Researcher: The target is the PTS EIIA type-2 domain-containing protein from Streptomyces.

Target sequence: MLSGYLTEETVSVRLGAGDKEGAIHEMARLLARSGKVADVDELVATALRREEQGTTGLGEEIAIPHAKTDAVTAPVVGFARSAEGIEWGSLDGTRAKLVFMIAVPEAAAGDEHLRILALLSRKLMDTGFRERLTAAADESAVLGVLREVG

Starting binder, a 74-residue minibinder: GFDELMIEVPEIAKSDPKEAKKFIDKIYSDLKEGKVSKKGAIYLLFVLIIMRDAASPEVLKLVEDAIEDVKANN

Co-folded model of the target and the binder:
Amino acid sequence: MLSGYLTEETVSVRLGAGDKEGAIHEMARLLARSGKVADVDELVATALRREEQGTTGLGEEIAIPHAKTDAVTAPVVGFARSAEGIEWGSLDGTRAKLVFMIAVPEAAAGDEHLRILALLSRKLMDTGFRERLTAAADESAVLGVLREVG
Amino acid sequence: GFDELMIEVPEIAKSDPKEAKKFIDKIYSDLKEGKVSKKGAIYLLFVLIIMRDAASPEVLKLVEDAIEDVKANN
């Protein structure tokens, strides 16, 4: 269940950053509100190193930056929405307005972050689901939509 | 079809160029048989790109070439 990795504390309807690096910093701080992030700077560095290997922009206005790092003590996911969108280098040319961050410890099963990413990506293909995330009025409403991810 | 292919993506995302090519061949086969739409096939390839632990240039090129090939295929 995706909802086991998120709380209202790691959800925001207002991502303020204007670029990818700033967004990754903001997402890491958002995840830190869970109490599961031991080192925000290392989480950011790991996520940025992953971005250097290729975009985490899924297209359809979605980005899913992610990291496997002992900077986090347990698996944690965050979501933030950007009104204007952030350039993410997505292959379909869209800007990222729906941003998720996935972080898991190195001790997690070797592909846990990939399985979380796959679960999320499957649901995000559904246009209706994306529209509900976009339209949700506040963090509680967003979490309600995310609880439907099975 | 799309859902079945999505189940395989995490394992393929960790694999070498040979395994990536096998997955791409499965997408082509399902696309040809009507089990996956053109949009779904492209989305699967995008998901494969973003799910990789470490991208080799060879795997990235295989996936990017497949995206362009699917786009060009009527």
């Amino acid at each position: 269940m995706l909802s086991g990795y998120l709380t209202e504390e790691t959800v925001s309807v207002r991502l303020g950053a204007g670029d990818k690096e700033g967004a990754i910093h903001e997402m890491a701080r958002l995840l830190a509100r869970s109490g599961k992030v031991a080192d925000v700077d290392e989480l950011v560095a790991t996520a940025l190193r992953r971005e250097e290997q290729g975009t985490t922009g899924l297209g359809e206005e979605i980005a899913i930056p992610h990291a496997k790092t002992d900077a986090v003590t347990a698996p944690v996911v965050g979501f933030a929405r950007s009104a204007e969108g952030i350039e993410w280098g997505s292959l379909d040319g869209t800007r990222a307005k729906l941003v998720f961050m996935i972080a898991v410890p190195e001790a997690a099963a070797g592909d846990e972050h990939l399985r979380i990413l796959a679960l999320l990506s499957r649901k995000l293909m559904d246009t209706g689901f994306r529209e509900r995330l976009t339209a949700a009025a506040d963090e509680s409403a967003v979490l309600g939509v995310l609880r439907e991810v099975g | 079809g799309f859902d079945e292919l999505m189940i395989e993506v995490p394992e393929i995302a960790k694999s070498d160029p040979k395994e990536a090519k096998k997955f791409i061949d499965k997408i082509y086969s399902d696309l040809k048989e009507g089990k996956v739409s053109k949009k779904g096939a492209i989305y699967l390839l995008f998901v494969l790109i973003i799910m990789r632990d470490a991208a080799s240039p060879e795997v990235l090129k295989l996936v990017e070439d497949a995206i362009e090939d699917v786009k060009a295929n009527n």

Every structure and every binding effect discussed here is computed, not measured.

Can the mutant with isoleucine in place of Tyr43, on the binder's helix 3, out-bind the working design?

Modeller: No, it is predicted to fall short. Tyr43 rests against the target's Leu58, Ser121 and Met125, and its side chain hydrogen-bonds to the backbone of Ser121 and Met125. Ile43 touches only Met125. The likely reason is that isoleucine has neither the aromatic ring nor the hydroxyl. The working design keeps Tyr43.

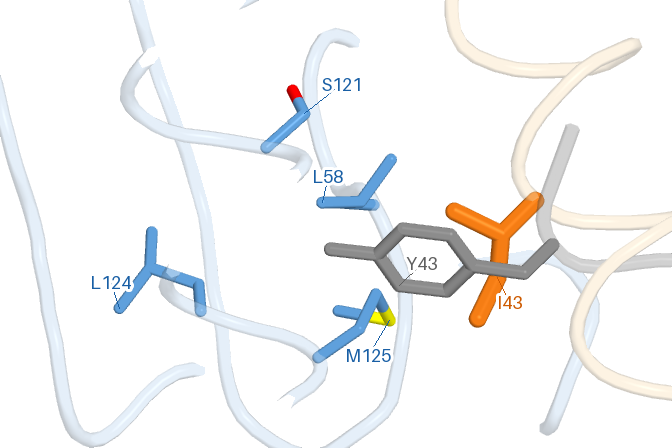
Isoleucine (orange) in place of the binder's Tyr43 (gray), with the target's Leu58, Ser121, Leu124 and Met125 in blue. Throughout, dashed lines are the polar contacts of just the one model drawn; the text follows the consensus of the predictions, so the two can differ.

Researcher: Take leucine in place of Tyr43 together with serine in place of Lys71, on helix 4. Is this pair likely to make the binder stickier toward the target?

Modeller: No, it is likely much less sticky, by prediction. Leu43 keeps Met125 but loses Leu58, Ser121 and both hydrogen bonds. Lys71 only grazes the target's Leu91, and Ser71 has no lasting contact. The loss at position 43 probably matters more, since more contact disappears there, but the pair doesn't prove it. Neither substitution is carried forward.

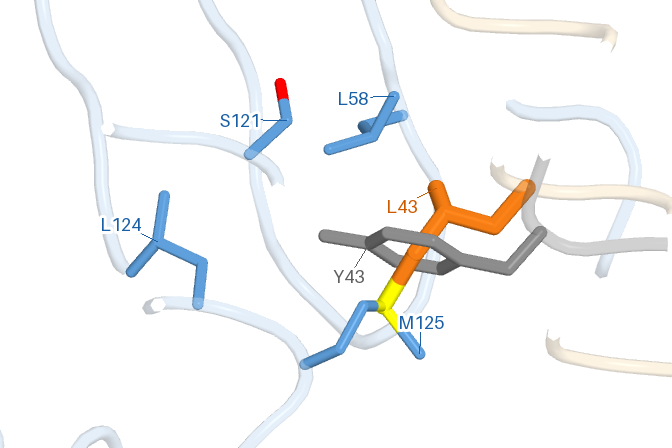
Leucine in place of the binder's Tyr43, shown with the target's Leu58, Ser121, Leu124 and Met125.

Researcher: With respect to the target, does the mutant with phenylalanine in place of Lys14, on helix 1, bind more tightly than the working design?

Modeller: No; the predicted binding is weaker. Lys14 forms a salt bridge with the target's Asp111 and lies along Leu114. Phe14 reaches Leu114 and Leu117, but has no charge to offer Asp111, which may be why it loses ground. The binder also shifts, with Met6 and Pro10 both leaving the target's Ala118. Lys14 stays.

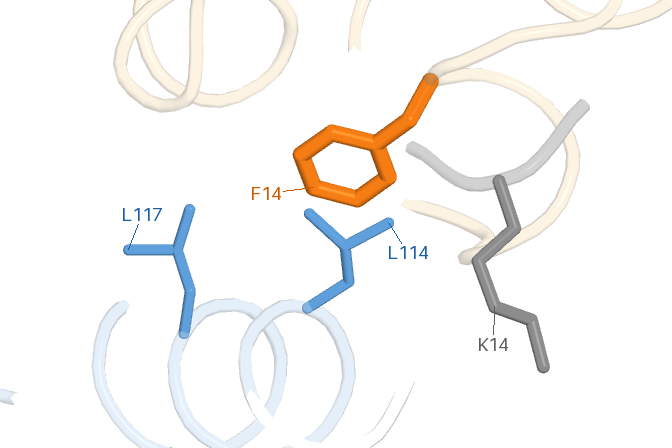
Phenylalanine in place of the binder's Lys14, with the old binder laid onto the new pose and the target's Leu114 and Leu117 drawn.

Researcher: Can the mutant with arginine in place of Lys39, on helix 3, out-bind the working design?

Modeller: No, it is predicted to fall far short. Lys39 sits near the target's Arg130, a like charge. Arg39 keeps that positive charge and adds contact with Met125. Meanwhile the binder shifts: Phe2 leaves Met125, Pro10 leaves Ala118 and Tyr43 leaves Leu58. Those losses accompany the drop, but the contacts don't show why this substitution would cause them. Lys39 stays.

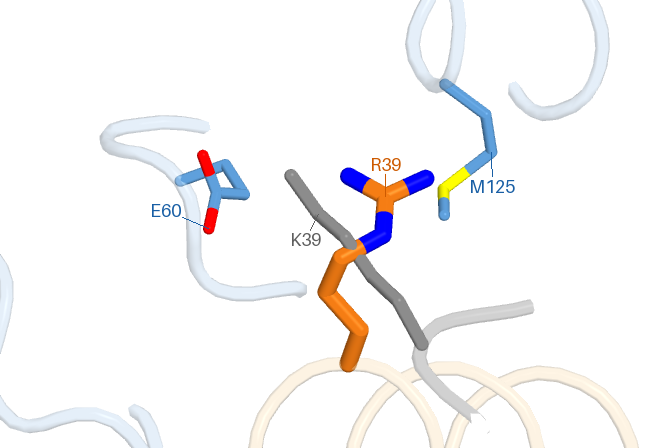
Arginine in place of the binder's Lys39, shown with the target's Glu60 and Met125.

Researcher: Is glycine in place of Phe2, near the start of helix 1, likely to make the binder stickier toward the target?

Modeller: No, it is likely far less sticky, according to the model. Phe2 lies against the target's Met125. With Gly2 the model gives no placement worth trusting, so there are no new contacts to read. Glycine has no side chain to replace the lost ring, which plausibly explains the drop. Phe2 stays.

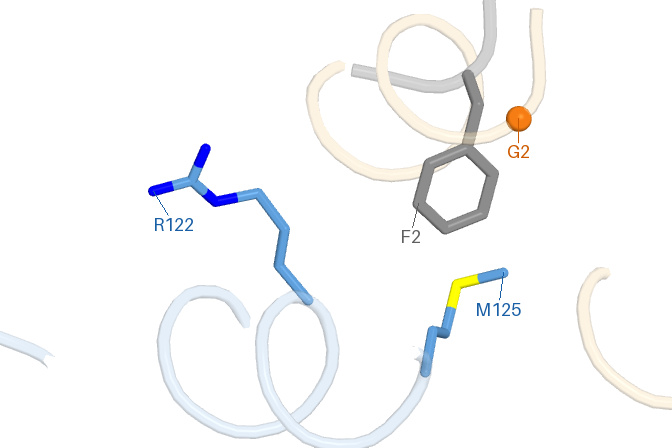
Glycine in place of the binder's Phe2, shown with the target's Arg122 and Met125.

Researcher: Now two substitutions on helix 3: arginine in place of Phe46 and glutamate in place of Ala54. With respect to the target, does this mutant bind more tightly than the working design?

Modeller: Yes, it is predicted to bind more tightly. Phe46 touches the target's Leu58, Leu91 and Asp92. Arg46 gives up Leu91 but keeps the other two, adding a salt bridge with Asp92. Ala54 only grazes Gln53, whereas Glu54 reaches His113 and Leu114. Arginine's charge suits Asp92, a plausible part of the gain, though the two effects can't be separated. Arg46 and Glu54 both enter the working design.

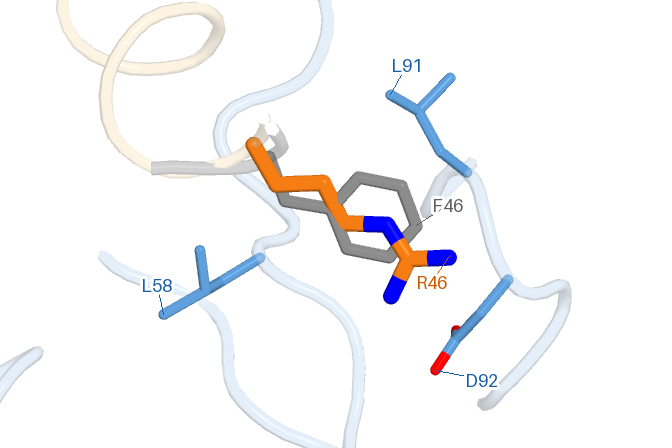
Arginine in place of the binder's Phe46, shown with the target's Leu58, Leu91 and Asp92.

Researcher: Can the mutant with lysine in place of Asp3, on helix 1, and valine in place of Leu44, on helix 3, out-bind the working design?

Modeller: No, it is predicted to tie. Asp3 forms a salt bridge with the target's Arg122. Lys3 still touches Arg122, but with a like charge. Position 44 has no lasting target contact before or after. The salt bridge seems to contribute little here, unless the other substitution hides its loss. Asp3 and Leu44 stay.

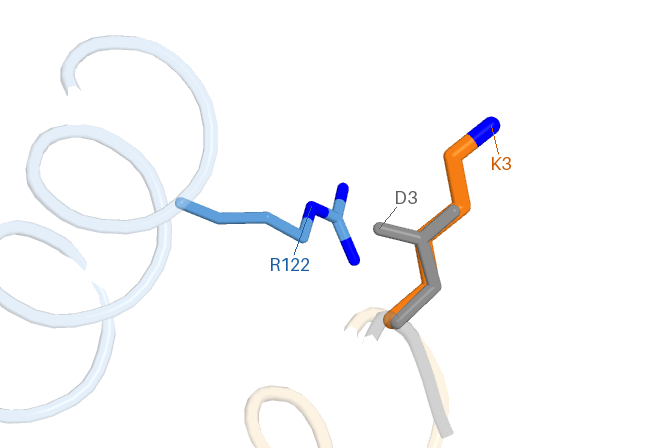
Lysine in place of the binder's Asp3, shown with the target's Arg122.

Researcher: Is phenylalanine in place of Tyr43, combined with leucine in place of Glu54, likely to make the binder stickier toward the target?

Modeller: No, it is likely less sticky, as modelled. Phe43 keeps Leu58, Ser121 and Met125 and adds the target's Glu60 and Leu124, yet it loses both hydrogen bonds because it lacks the hydroxyl. Leu54 keeps Leu114 but drops His113. The lost hydrogen bonds may outweigh the added contact, though either substitution could be responsible. Tyr43 and Glu54 stay.

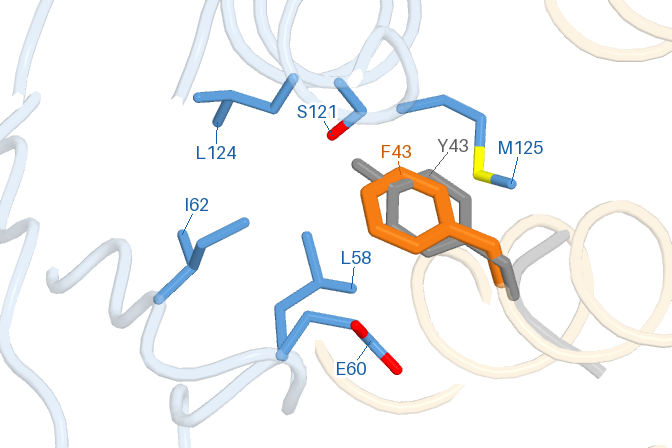
Phenylalanine in place of the binder's Tyr43, shown with the target's Leu58, Glu60, Ile62, Ser121, Leu124 and Met125.

Researcher: With respect to the target, does the mutant with methionine in place of Pro10, on helix 1, and leucine in place of Tyr43 bind more tightly than the working design?

Modeller: No; the predicted binding is far weaker. Pro10 touches the target's Leu114, Arg115 and Ala118, and Met10 loses Leu114. Leu43 holds Leu58 and Met125 but not Ser121 or the hydrogen bonds. Leucine's missing hydroxyl is again a likely factor, with the share due to Met10 unknown. Both original residues stay.

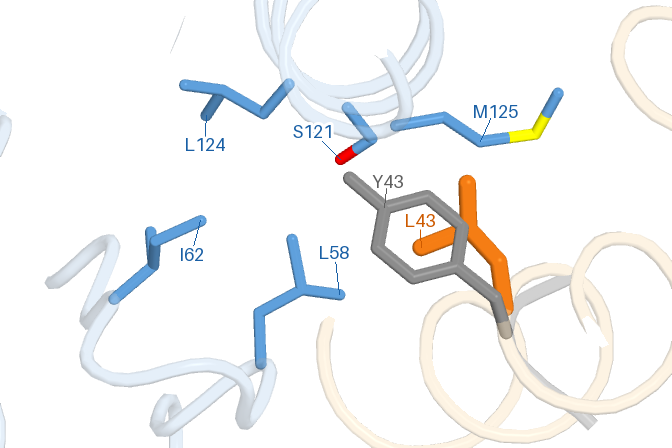
Leucine in place of the binder's Tyr43, shown with the target's Leu58, Ile62, Ser121, Leu124 and Met125.

Researcher: Can the mutant with glutamate in place of Arg46 and aspartate in place of Ile50, both on helix 3, out-bind the working design?

Modeller: No, it is predicted to fall far short, and the model finds no dependable pose. Arg46 pairs with the target's Asp92, while Ile50 lies among Thr56, Leu58, Ile64 and Leu117. Glutamate would bring negative charge toward Asp92, and aspartate would put charge in a largely nonpolar spot. Either could be harmful, and the pair doesn't say which dominates. Arg46 and Ile50 stay.

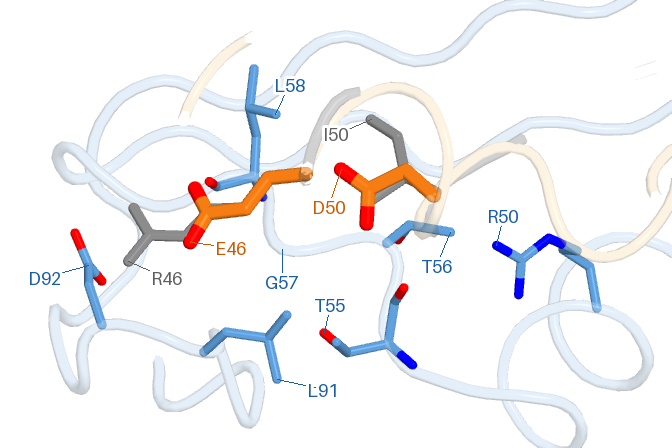
Glutamate in place of the binder's Arg46 and aspartate in place of Ile50, laid onto the earlier design's pose, with the target's Arg50, Thr55, Thr56, Gly57, Leu58, Leu91 and Asp92 drawn.

Researcher: Is tyrosine in place of Ile67, on helix 4, likely to make the binder stickier toward the target?

Modeller: Yes, likely stickier, by prediction. Ile67 has no lasting target contact, while Tyr67 lies against Leu91. Arg46 rearranges too: it trades its salt bridge with Asp92 for one with Glu60, hydrogen-bonds to the backbone of Leu58 and touches Leu91. The larger tyrosine probably helps by covering nonpolar Leu91. Tyr67 joins the working design.

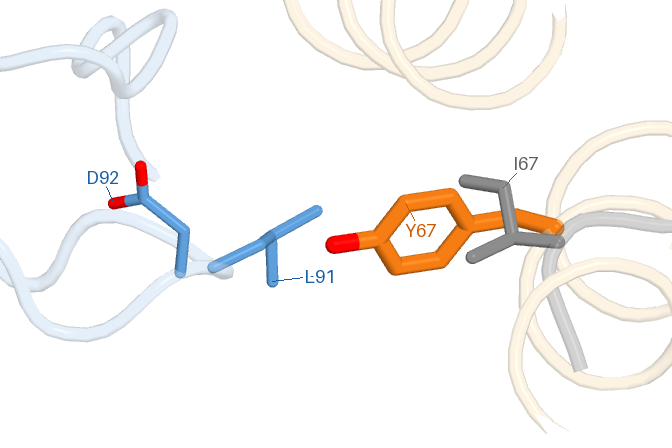
Tyrosine in place of the binder's Ile67, shown with the target's Leu91 and Asp92.

Researcher: With respect to the target, does the mutant with glutamate in place of Lys39 bind more tightly than the working design?

Modeller: No, the predicted binding is essentially unchanged. Lys39 now touches the target's Met125, and Glu39 only grazes it. Reversing the charge costs nothing noticeable, so charge alone probably doesn't explain the earlier arginine result. Lys39 stays.

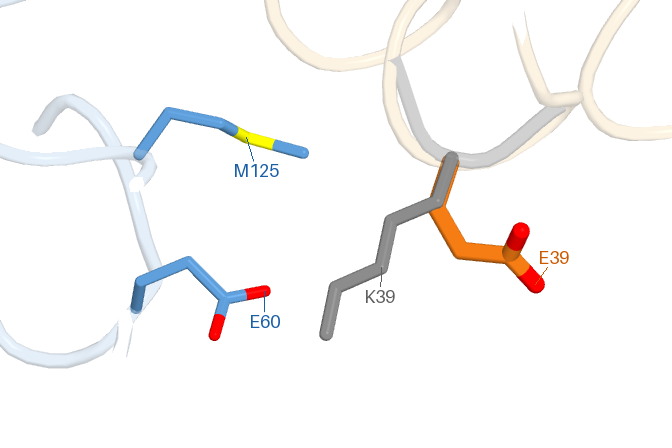
Glutamate in place of the binder's Lys39, shown with the target's Glu60 and Met125.

Researcher: Can the mutant with lysine in place of Asp3 and alanine in place of Met51, on helix 3, out-bind the working design?

Modeller: No, it is predicted to tie. Met51 rests against the target's Leu114, Leu117 and Ala118, while the smaller Ala51 makes only slight contact. Lys3 loses the salt bridge with Arg122 and touches nothing steadily. The contacts don't explain why such losses go unpunished, though Val9 does gain contact with Ala118. Asp3 and Met51 stay.

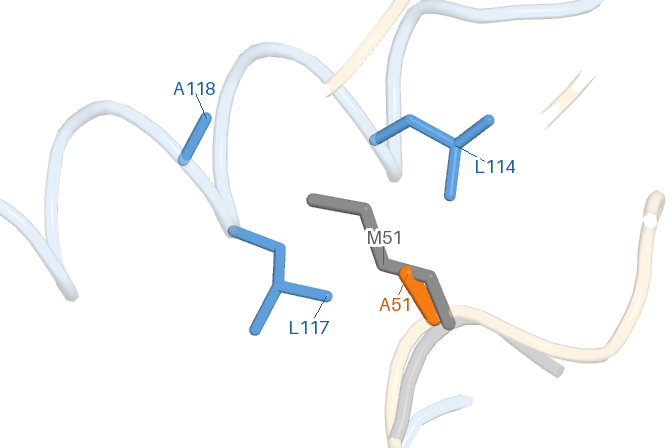
Alanine in place of the binder's Met51, shown with the target's Leu114, Leu117 and Ala118.

Researcher: Is aspartate in place of Phe2, together with isoleucine in place of Tyr43, likely to make the binder stickier toward the target?

Modeller: No, it is likely less sticky, as computed. Phe2 touches the target's Arg122 and Met125, and Asp2 keeps only Met125. Ile43 likewise keeps only Met125, losing Leu58, Ser121 and the hydrogen bonds. Both substitutions remove an aromatic ring, a likely cost, but their shares can't be divided. Phe2 and Tyr43 stay.

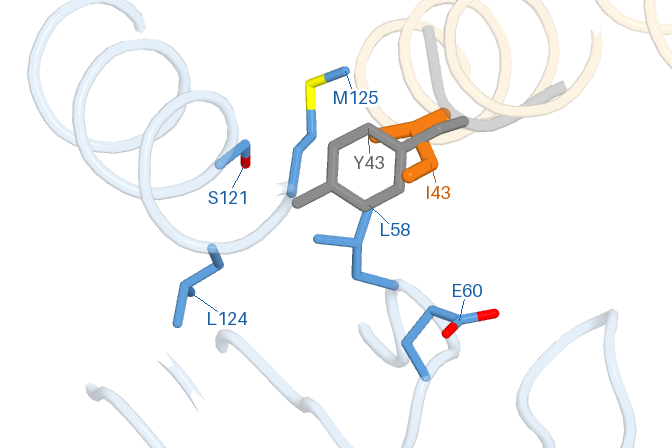
Isoleucine in place of the binder's Tyr43, shown with the target's Leu58, Glu60, Ser121, Leu124 and Met125.

Researcher: With respect to the target, does the mutant with tyrosine in place of Arg52 and lysine in place of Glu54, both on helix 3, bind more tightly than the working design?

Modeller: No; the predicted binding is weaker. Arg52 touches the target's Arg50, Gln53 and Gly54, and its side chain hydrogen-bonds to the backbone of Gln53. Tyr52 keeps only a hydrogen bond from its own backbone to Arg50. Lys54 loses His113 and Leu114, and neighbouring Asp53 loses its salt bridge with Arg50. The lost polar contacts probably contribute, without singling out either substitution. Arg52 and Glu54 stay.

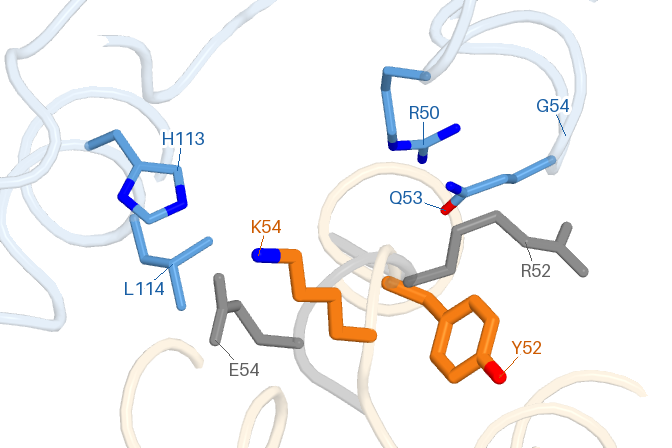
Tyrosine in place of the binder's Arg52 and lysine in place of Glu54, shown with the target's Arg50, Gln53, Gly54, His113 and Leu114.

Researcher: Can the mutant with leucine in place of Val47 and aspartate in place of Ile50, both on helix 3, out-bind the working design?

Modeller: No, it is predicted to fall far short, in a different pose. Val47 touches the target's Leu58 and Ser121, whereas Leu47 touches Leu117. Asp50 gains a salt bridge with Arg50 and contact with Leu114, but gives up Thr56, Leu58 and Leu117. That salt bridge probably doesn't repay the lost nonpolar contact, though Leu47 may share the blame. Val47 and Ile50 stay.

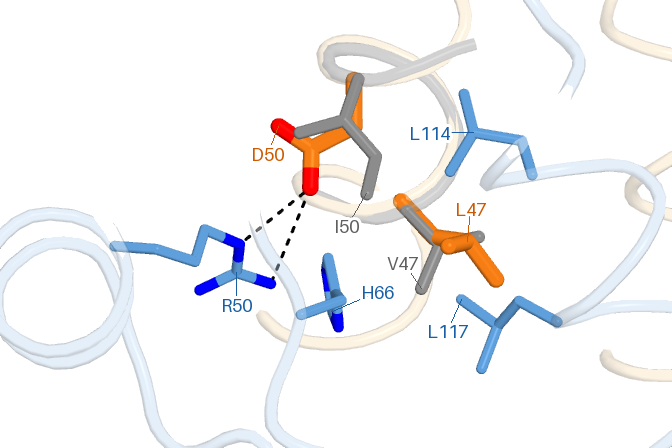
Leucine in place of the binder's Val47 and aspartate in place of Ile50, with the old binder laid onto the new pose and the target's Arg50, His66, Leu114 and Leu117 drawn.

Researcher: Which design is the overall best, and what does this target want from a binder?

Modeller: The best is the working design carrying Arg46, Glu54 and Tyr67, predicted to bind far better than the start.

Final binder: GFDELMIEVPEIAKSDPKEAKKFIDKIYSDLKEGKVSKKGAIYLLRVLIIMRDEASPEVLKLVEDAYEDVKANN

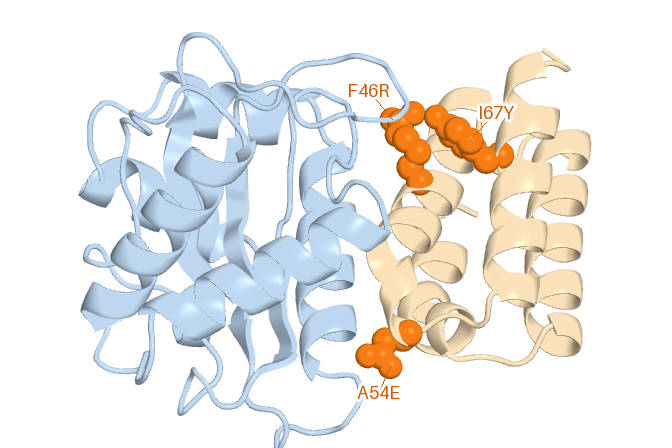
The whole final complex, with the target in pale blue, the binder in pale orange and the side chains that differ from the start as orange spheres.

The predictions favor a tyrosine at binder position 43, where the ring covers Leu58 and Met125 and the side chain hydrogen-bonds to the target's backbone. Isoleucine alone does worse there; leucine and phenylalanine also do worse, but only in pairs. Position 2 favors phenylalanine against Met125, and glycine is a poor choice.

Position 50 appears to need a nonpolar side chain beside Leu58 and Leu117: both mutants with aspartate there fare far worse, though each carries a second substitution. Near the target's acidic Asp92 and Glu60, arginine at 46 looks suitable, and Lys14 suits Asp111 better than phenylalanine does. Tyrosine at 67 adds useful cover over Leu91. Glu54 arrives in a winning pair, and both pairs that replace it do worse, so keeping it is sensible but its own value is unproven.

Positions 3 and 51 look tolerant, judging from paired substitutions. Position 39 accepts glutamate but not arginine, for reasons the contacts leave open. What the predictions advise against is trading the ring and hydroxyl at 43 for a plain nonpolar chain, or placing a negative charge at 50.